Interviewer: The target is a TF-B3 domain-containing protein from Acer, possibly just one domain of it.

Target sequence: MAIFTKTLSSSDIERRLTIPGDCAAEFPPFHRDQHNEFNVKDDESGHQWIFRCARQSATNYGIVINSGWLQFARSKNLEVGDKIHFQKGLDHSTRAHHYRIGVTKKNRPNNSE

Starting minibinder: HSESEKERNERIAAILIKILQMIYKIIDMLFDMLSESSSGRERRMLRRMINMLFNIANKFDKMIDKLRQ

Computed backbone of the complex, before any changes:
Amino acid sequence: MAIFTKTLSSSDIERRLTIPGDCAAEFPPFHRDQHNEFNVKDDESGHQWIFRCARQSATNYGIVINSGWLQFARSKNLEVGDKIHFQKGLDHSTRAHHYRIGVTKKNRPNNSE
Amino acid sequence: HSESEKERNERIAAILIKILQMIYKIIDMLFDMLSESSSGRERRMLRRMINMLFNIANKFDKMIDKLRQ
């Protein structure tokens, strides 16, 4: 299930990823805590990443991913203007919900061998 | 305004970004401590510290944006 697509801003590339507040319900619930973590699978490579995040109380309860994201972005050579795609699914082999992230590079192929 | 002021603001923003990343690393350490804690009092203190640091980080994030407007 697709959750959202975001075109990456300079702040997303430099510091942290913000998640639109209207998508927050699709992410693991915070319950009483203002922070959380979850696993994300790179849709292209299959590699697993751990993202840590917090609810952003001043901006309509959006989510900020502050750990794991920059490492992922650098590993994929993401730049301002590239797009990310978050998806949610059920992994029948593990019987657990999981998140997947895909990327779409602006006007440059990334299919070198 | 002058190119010198724009360059100064970018240098300040770069420093703030480094501080922000340090705050995020401290938050990661607090997450690790929280995952290992079994004391209710300690866990409440750790959660409050994490929240406070995220609020500070958000203020730094806004300051960086303002310098680059």

Where does the binder sit?

Designer: Its two helices cover a site running from target E14, R15 and R16, across N66, A54 and R52, to D33, Q34 and H35. All structures and binding outcomes here are predicted, not measured.

Interviewer: In binder helix 1, L20 rests against target R15, and Y24 against target R16 and N66. What happens to binding with L20S and Y24Q?

Designer: It is predicted to improve, so this mutant becomes the reference on which edits build. S20 still meets target R15, while Q24 only grazes target R15, R16 and N66. The binder shifts, bringing its F31 against target Q34 and A54. Smaller side chains may let it settle better, though neither edit can be credited alone.

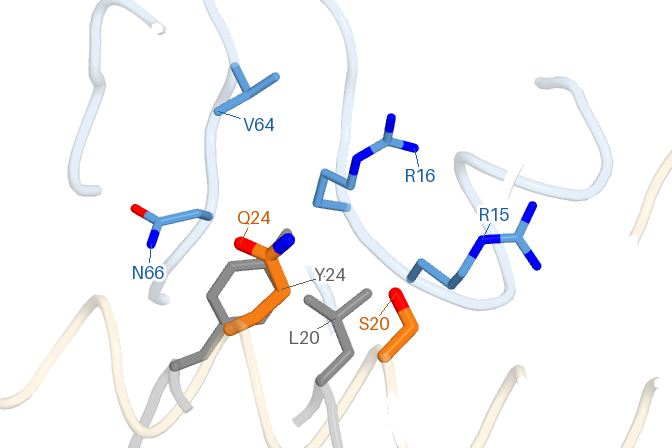
L20S and Y24Q near target R15, R16 and N66, with old side chains gray, new ones orange and target residues blue. Here and below, any dashes link polar atoms that lie close in one sampled model; some don't hold up in repeat predictions, and the text doesn't count them.

Interviewer: In helix 2, F54 touches target Q56 and V64, N58 touches target Q56 and Y61, and D61 forms salt bridges with target R15 and R16. Is the F54W, N58K, D61W mutant better, worse or the same?

Designer: Far worse in prediction, with no reliable placement on the target. Removing an acid and adding a base near two arginines probably hurts, as may the added bulk.

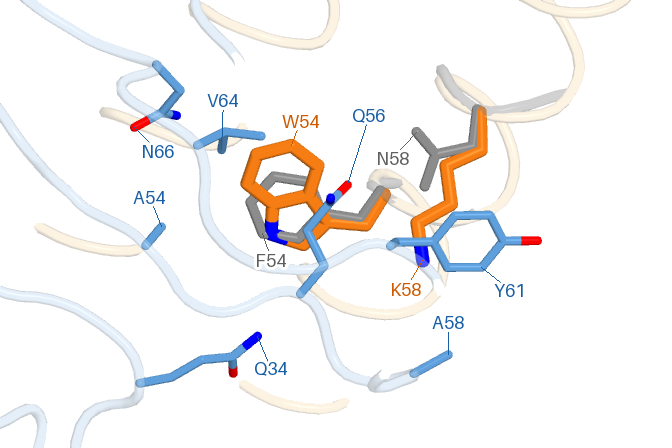
F54W and N58K overlaid on the reference pose, near target Q56, Y61 and V64.

Interviewer: Binder D28 pairs with target R52, N58 hydrogen-bonds to target Q56, and K62 grazes target Y61. Should D28T, N58D and K62D keep, gain or lose binding?

Designer: A gain is expected, and all three carry forward. T28 makes a backbone hydrogen bond with target R52, D58 pairs with target R16, and D62 has no lasting contact. Binder Q24 also gains a hydrogen bond to target N66. A more acidic helix 2 may suit the nearby arginines.

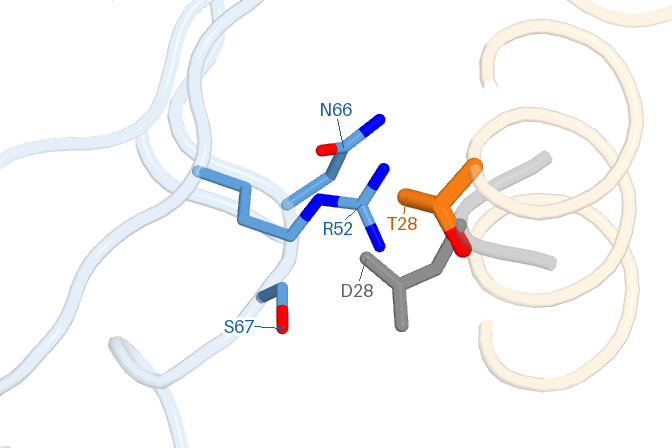
D28T beside target R52, N66 and S67.

Interviewer: Binder I17, L34 and I64 lie against target E14, D33 and R15, respectively. Are I17M, L34K and I64H beneficial together?

Designer: No, they are predicted to be very detrimental, leaving no credible complex. The original branched, nonpolar side chains may fit better against the carbon portions of those charged residues.

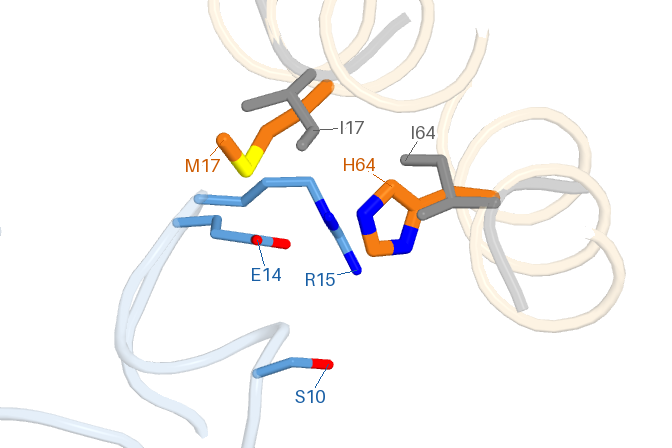
I17M and I64H overlaid on the reference pose, near target E14 and R15.

Interviewer: Binder F31 sits against target H35 and A54, while R43 pairs with target D33 near target R32. True or false: F31Q with R43E costs binding.

Designer: True, the computed loss is large, and no dependable pose emerges. Losing aromatic packing or placing an acid beside target D33 could each explain it.

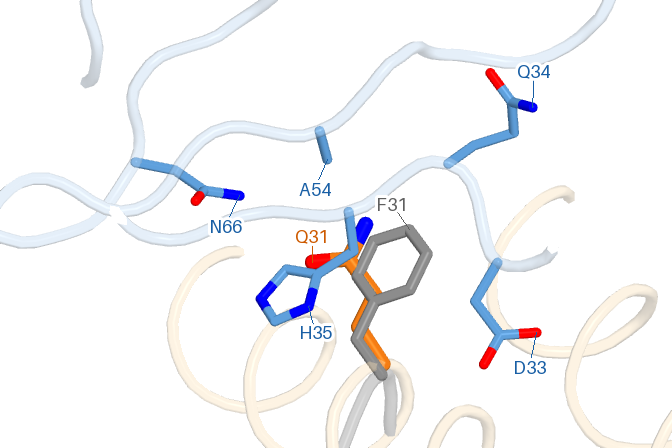
F31Q overlaid on the reference pose, near target H35 and A54.

Interviewer: Binder Q21 hydrogen-bonds to the backbone of target E14 and touches target L70, while I27 brushes target N66. What happens with Q21M and I27T?

Designer: Predicted binding gets much weaker, and the pose changes. M21 still touches target L70, and T27 grazes target S67. Methionine cannot replace glutamine's hydrogen bond, which may help align helix 1.

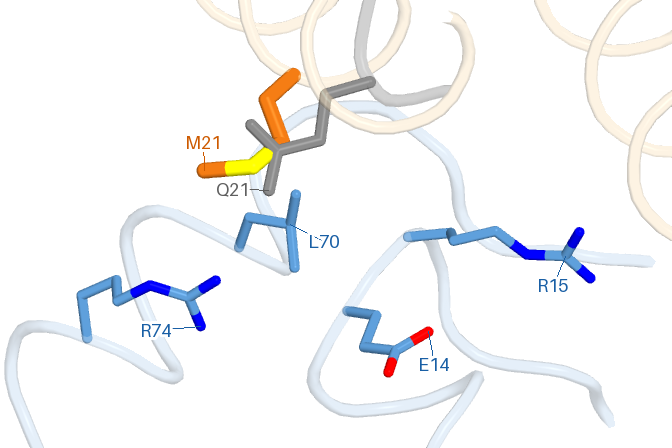
Q21M beside target E14 and L70.

Interviewer: Binder S20 contacts target R15, and R43 pairs with target D33. How does S20D with R43F compare with the reference?

Designer: It is modelled as far worse, with no convincing pose. An acid near target R15 looks attractive, but it may fit poorly, and phenylalanine gives up the salt bridge to target D33.

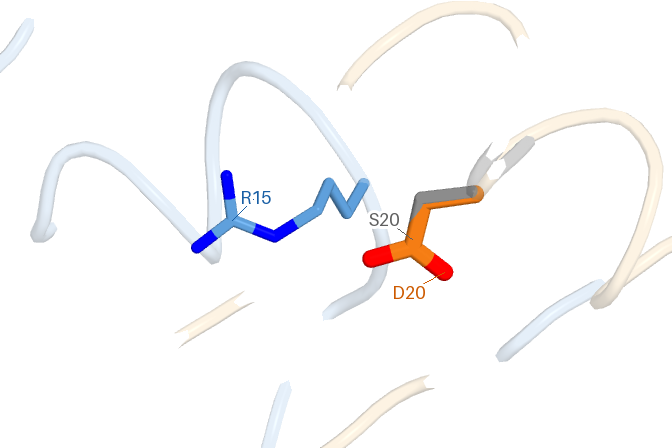
S20D beside target R15.

Interviewer: Binder D58 has that salt bridge to target R16. Is D58Y expected to keep, gain or lose binding?

Designer: It is expected to gain, and becomes the reference. Y58 only skims target R16, Q56, G62 and V64. Elsewhere, binder T28 settles against target R52, while binder S35 and N51 gain hydrogen bonds to target H35 and Q56, respectively. The benefit may come from better overall seating.

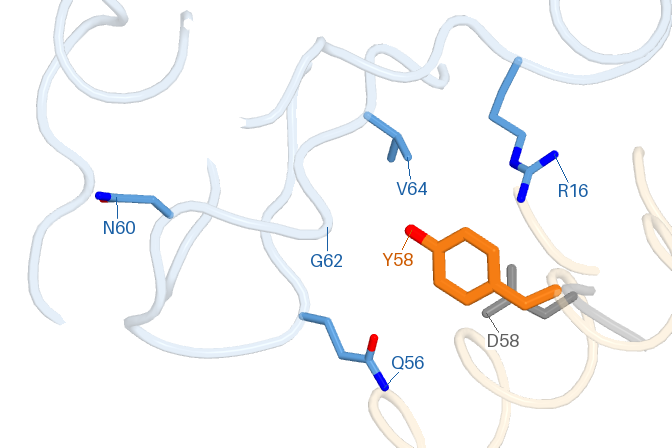
D58Y among target R16, Q56, G62 and V64.

Interviewer: Binder D61 bridges target R15 and R16. Can D61S be regarded as beneficial?

Designer: No, it is strongly detrimental in prediction, and the binder finds no clear position. As a lone edit, it points to those salt bridges as an anchor that a short, neutral serine cannot supply.

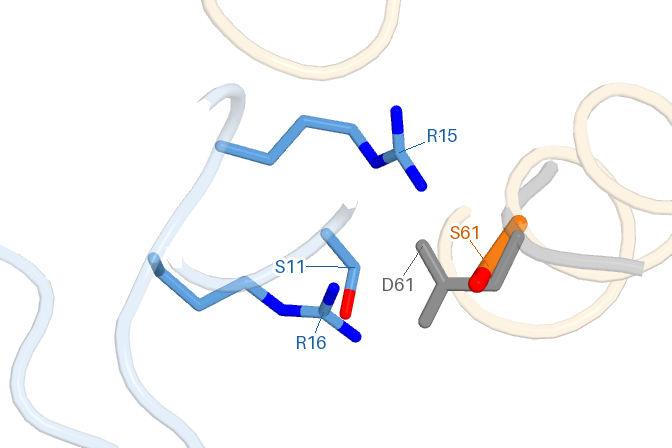
D61S overlaid on the reference pose, near target R15 and R16.

Interviewer: Binder S20 lies against target R15. True or false: S20Q sacrifices binding.

Designer: True, predicted binding falls sharply, with no trustworthy pose. Space here may be tight in the current arrangement. Leucine fits in the starting design, but that binder sits differently.

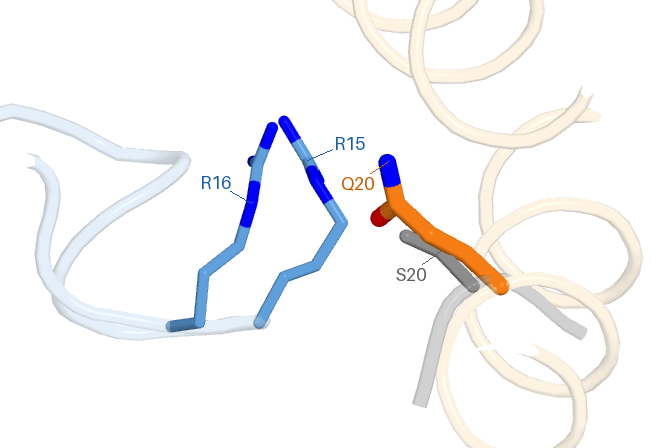
S20Q overlaid on the reference pose, near target R15 and R16.

Interviewer: Binder R68 pairs with target E14 but lies near the similarly charged target R15. What does R68N do?

Designer: Modelled binding gets much weaker, and no reliable complex forms. The salt bridge apparently outweighs any repulsion, and asparagine has neither the charge nor the reach for it.

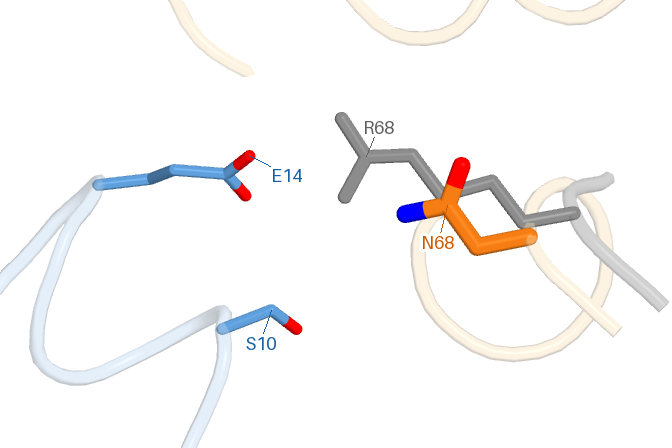
R68N overlaid on the reference pose, near target S10 and E14.

Interviewer: Binder Q21 contacts target E14 and L70, D32 pairs with target R52, and N51 hydrogen-bonds to target Q56. Is Q21W with D32Y and N51T better, worse or the same?

Designer: Far worse by prediction, with its placement unresolved. Three polar links are put at risk together, so the blame cannot be divided.

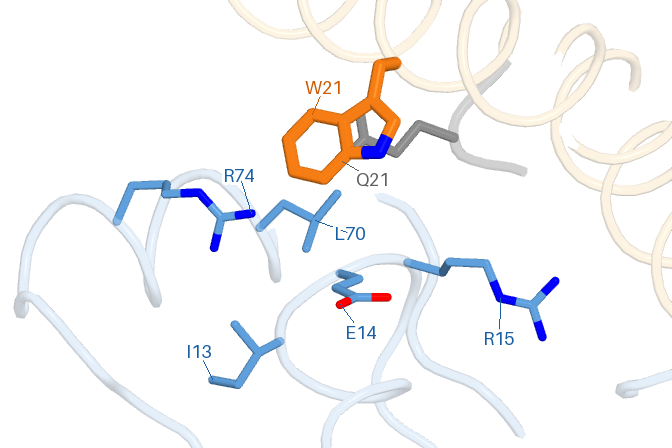
Q21W beside target E14, R15 and L70.

Interviewer: Binder F31 now nestles among target D33, Q34, H35 and A54, while Y58 skims target R16, Q56, G62 and V64. Should F31L with Y58I keep, gain or lose binding?

Designer: A heavy loss is expected, without a credible pose. Both replacements are hydrophobic, so ring shape or reach may matter at one or both positions.

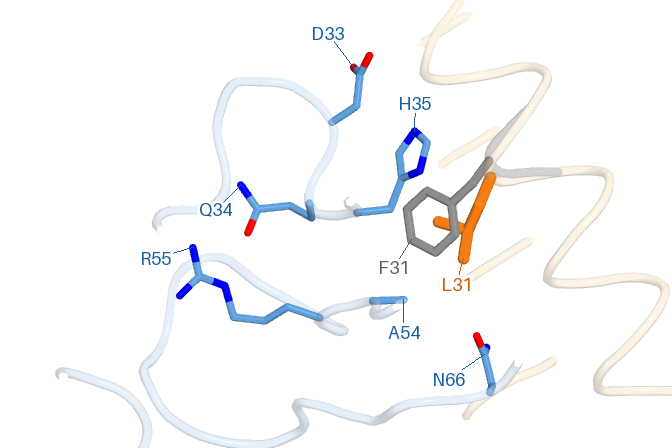
F31L overlaid on the reference pose, near target D33, Q34, H35 and A54.

Interviewer: Binder I17 touches target E14 and R15, while D32 and R68 pair with target R52 and E14, respectively. Do I17M, D32G and R68K help?

Designer: No, the predicted harm is severe, and the pose is uncertain. Lysine keeps the charge, but glycine removes a salt bridge and may loosen the helix.

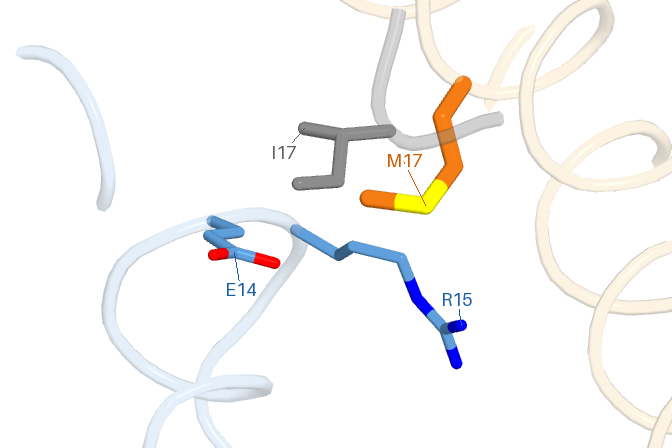
I17M beside target E14 and R15.

Interviewer: Binder S20 meets target R15, Q24 meets target R16 and N66, and N51 bonds to target Q56. True or false: S20E, Q24S and N51L cost binding.

Designer: True, the modelled cost is large, with no well-defined complex. Glutamate may crowd position 20, and the hydrogen bonds to target N66 and Q56 are probably lost.

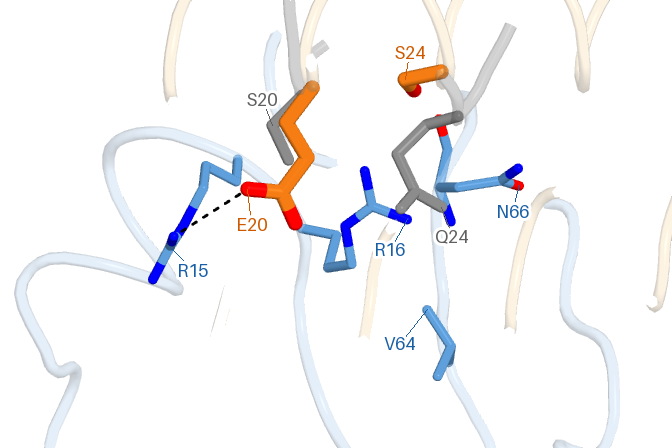
S20E and Q24S near target R15, R16 and N66.

Interviewer: Binder I17 leans on target E14 and R15, and A57 just reaches target R16. What happens with I17V and A57K?

Designer: Computed binding gets far weaker, with no dependable placement. Lysine may be repelled by target R16, and valine offers less packing surface.

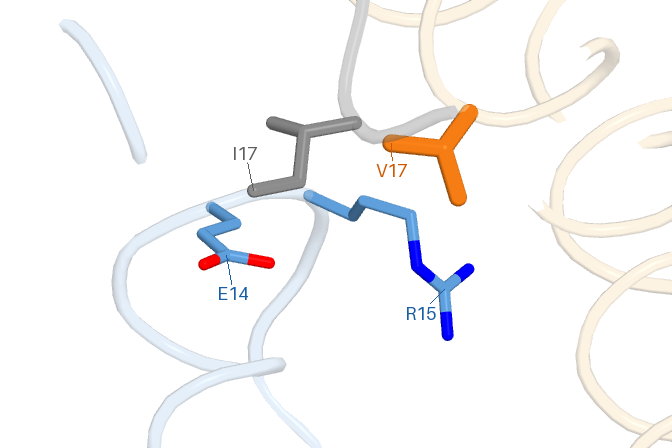
I17V beside target E14 and R15.

Interviewer: Given that light contact between binder A57 and target R16, is A57S better, worse or the same?

Designer: About the same in prediction, so the reference stays. S57 still grazes target R16, suggesting another small residue fits, although binder S35 loses its hydrogen bond to target H35.

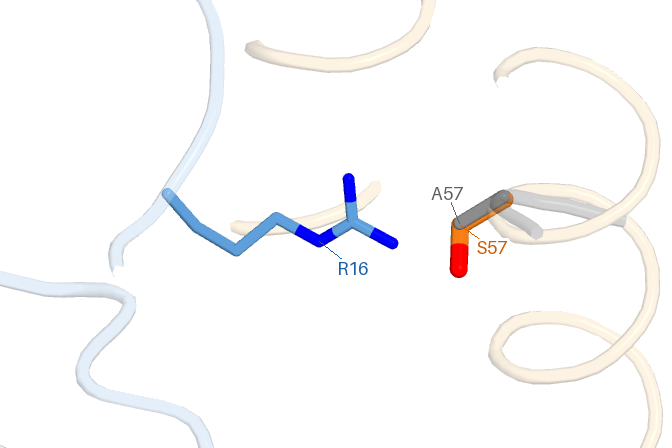
A57S beside target R16.

Interviewer: Which design is best overall?

Designer: The one carrying L20S, Y24Q, D28T, N58Y (by way of aspartate) and K62D. It is predicted to be far better than the start, with a confidently modelled interface.

Final sequence: HSESEKERNERIAAILIKISQMIQKIITMLFDMLSESSSGRERRMLRRMINMLFNIAYKFDDMIDKLRQ

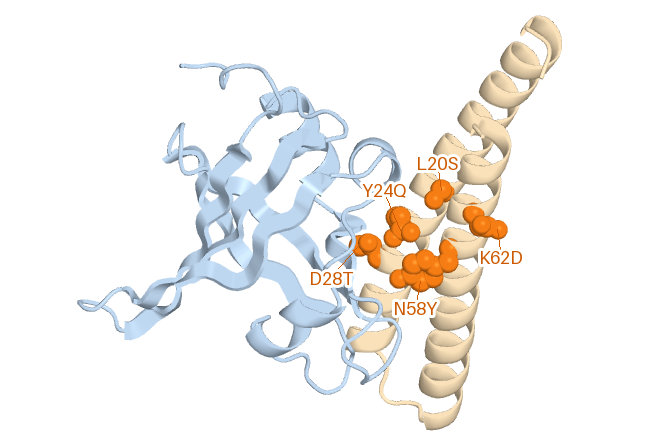
The final complex, with the target pale blue, the binder pale orange and side chains that differ from the start as orange spheres.

Interviewer: What does this target want from a binder?

Designer: The predictions favor matched charges, with binder D61 facing target R15 and R16, and binder R68 facing target E14. They also favor serine over glutamine at binder position 20 and tyrosine over aspartate at 58, while 57 accepts alanine or serine. Single edits support each of these.

Combined edits give less certain support for aromatic F31 against target H35 and A54, acidic D32 against target R52, and nonpolar I17 and I64 around target R15. They likewise suggest keeping the binder amides Q21, Q24 and N51 for hydrogen bonds to target E14, N66 and Q56, respectively. The predictions argue against neutralizing binder D61 or R68, lengthening S20 and, more tentatively, adding positive charge near target R16.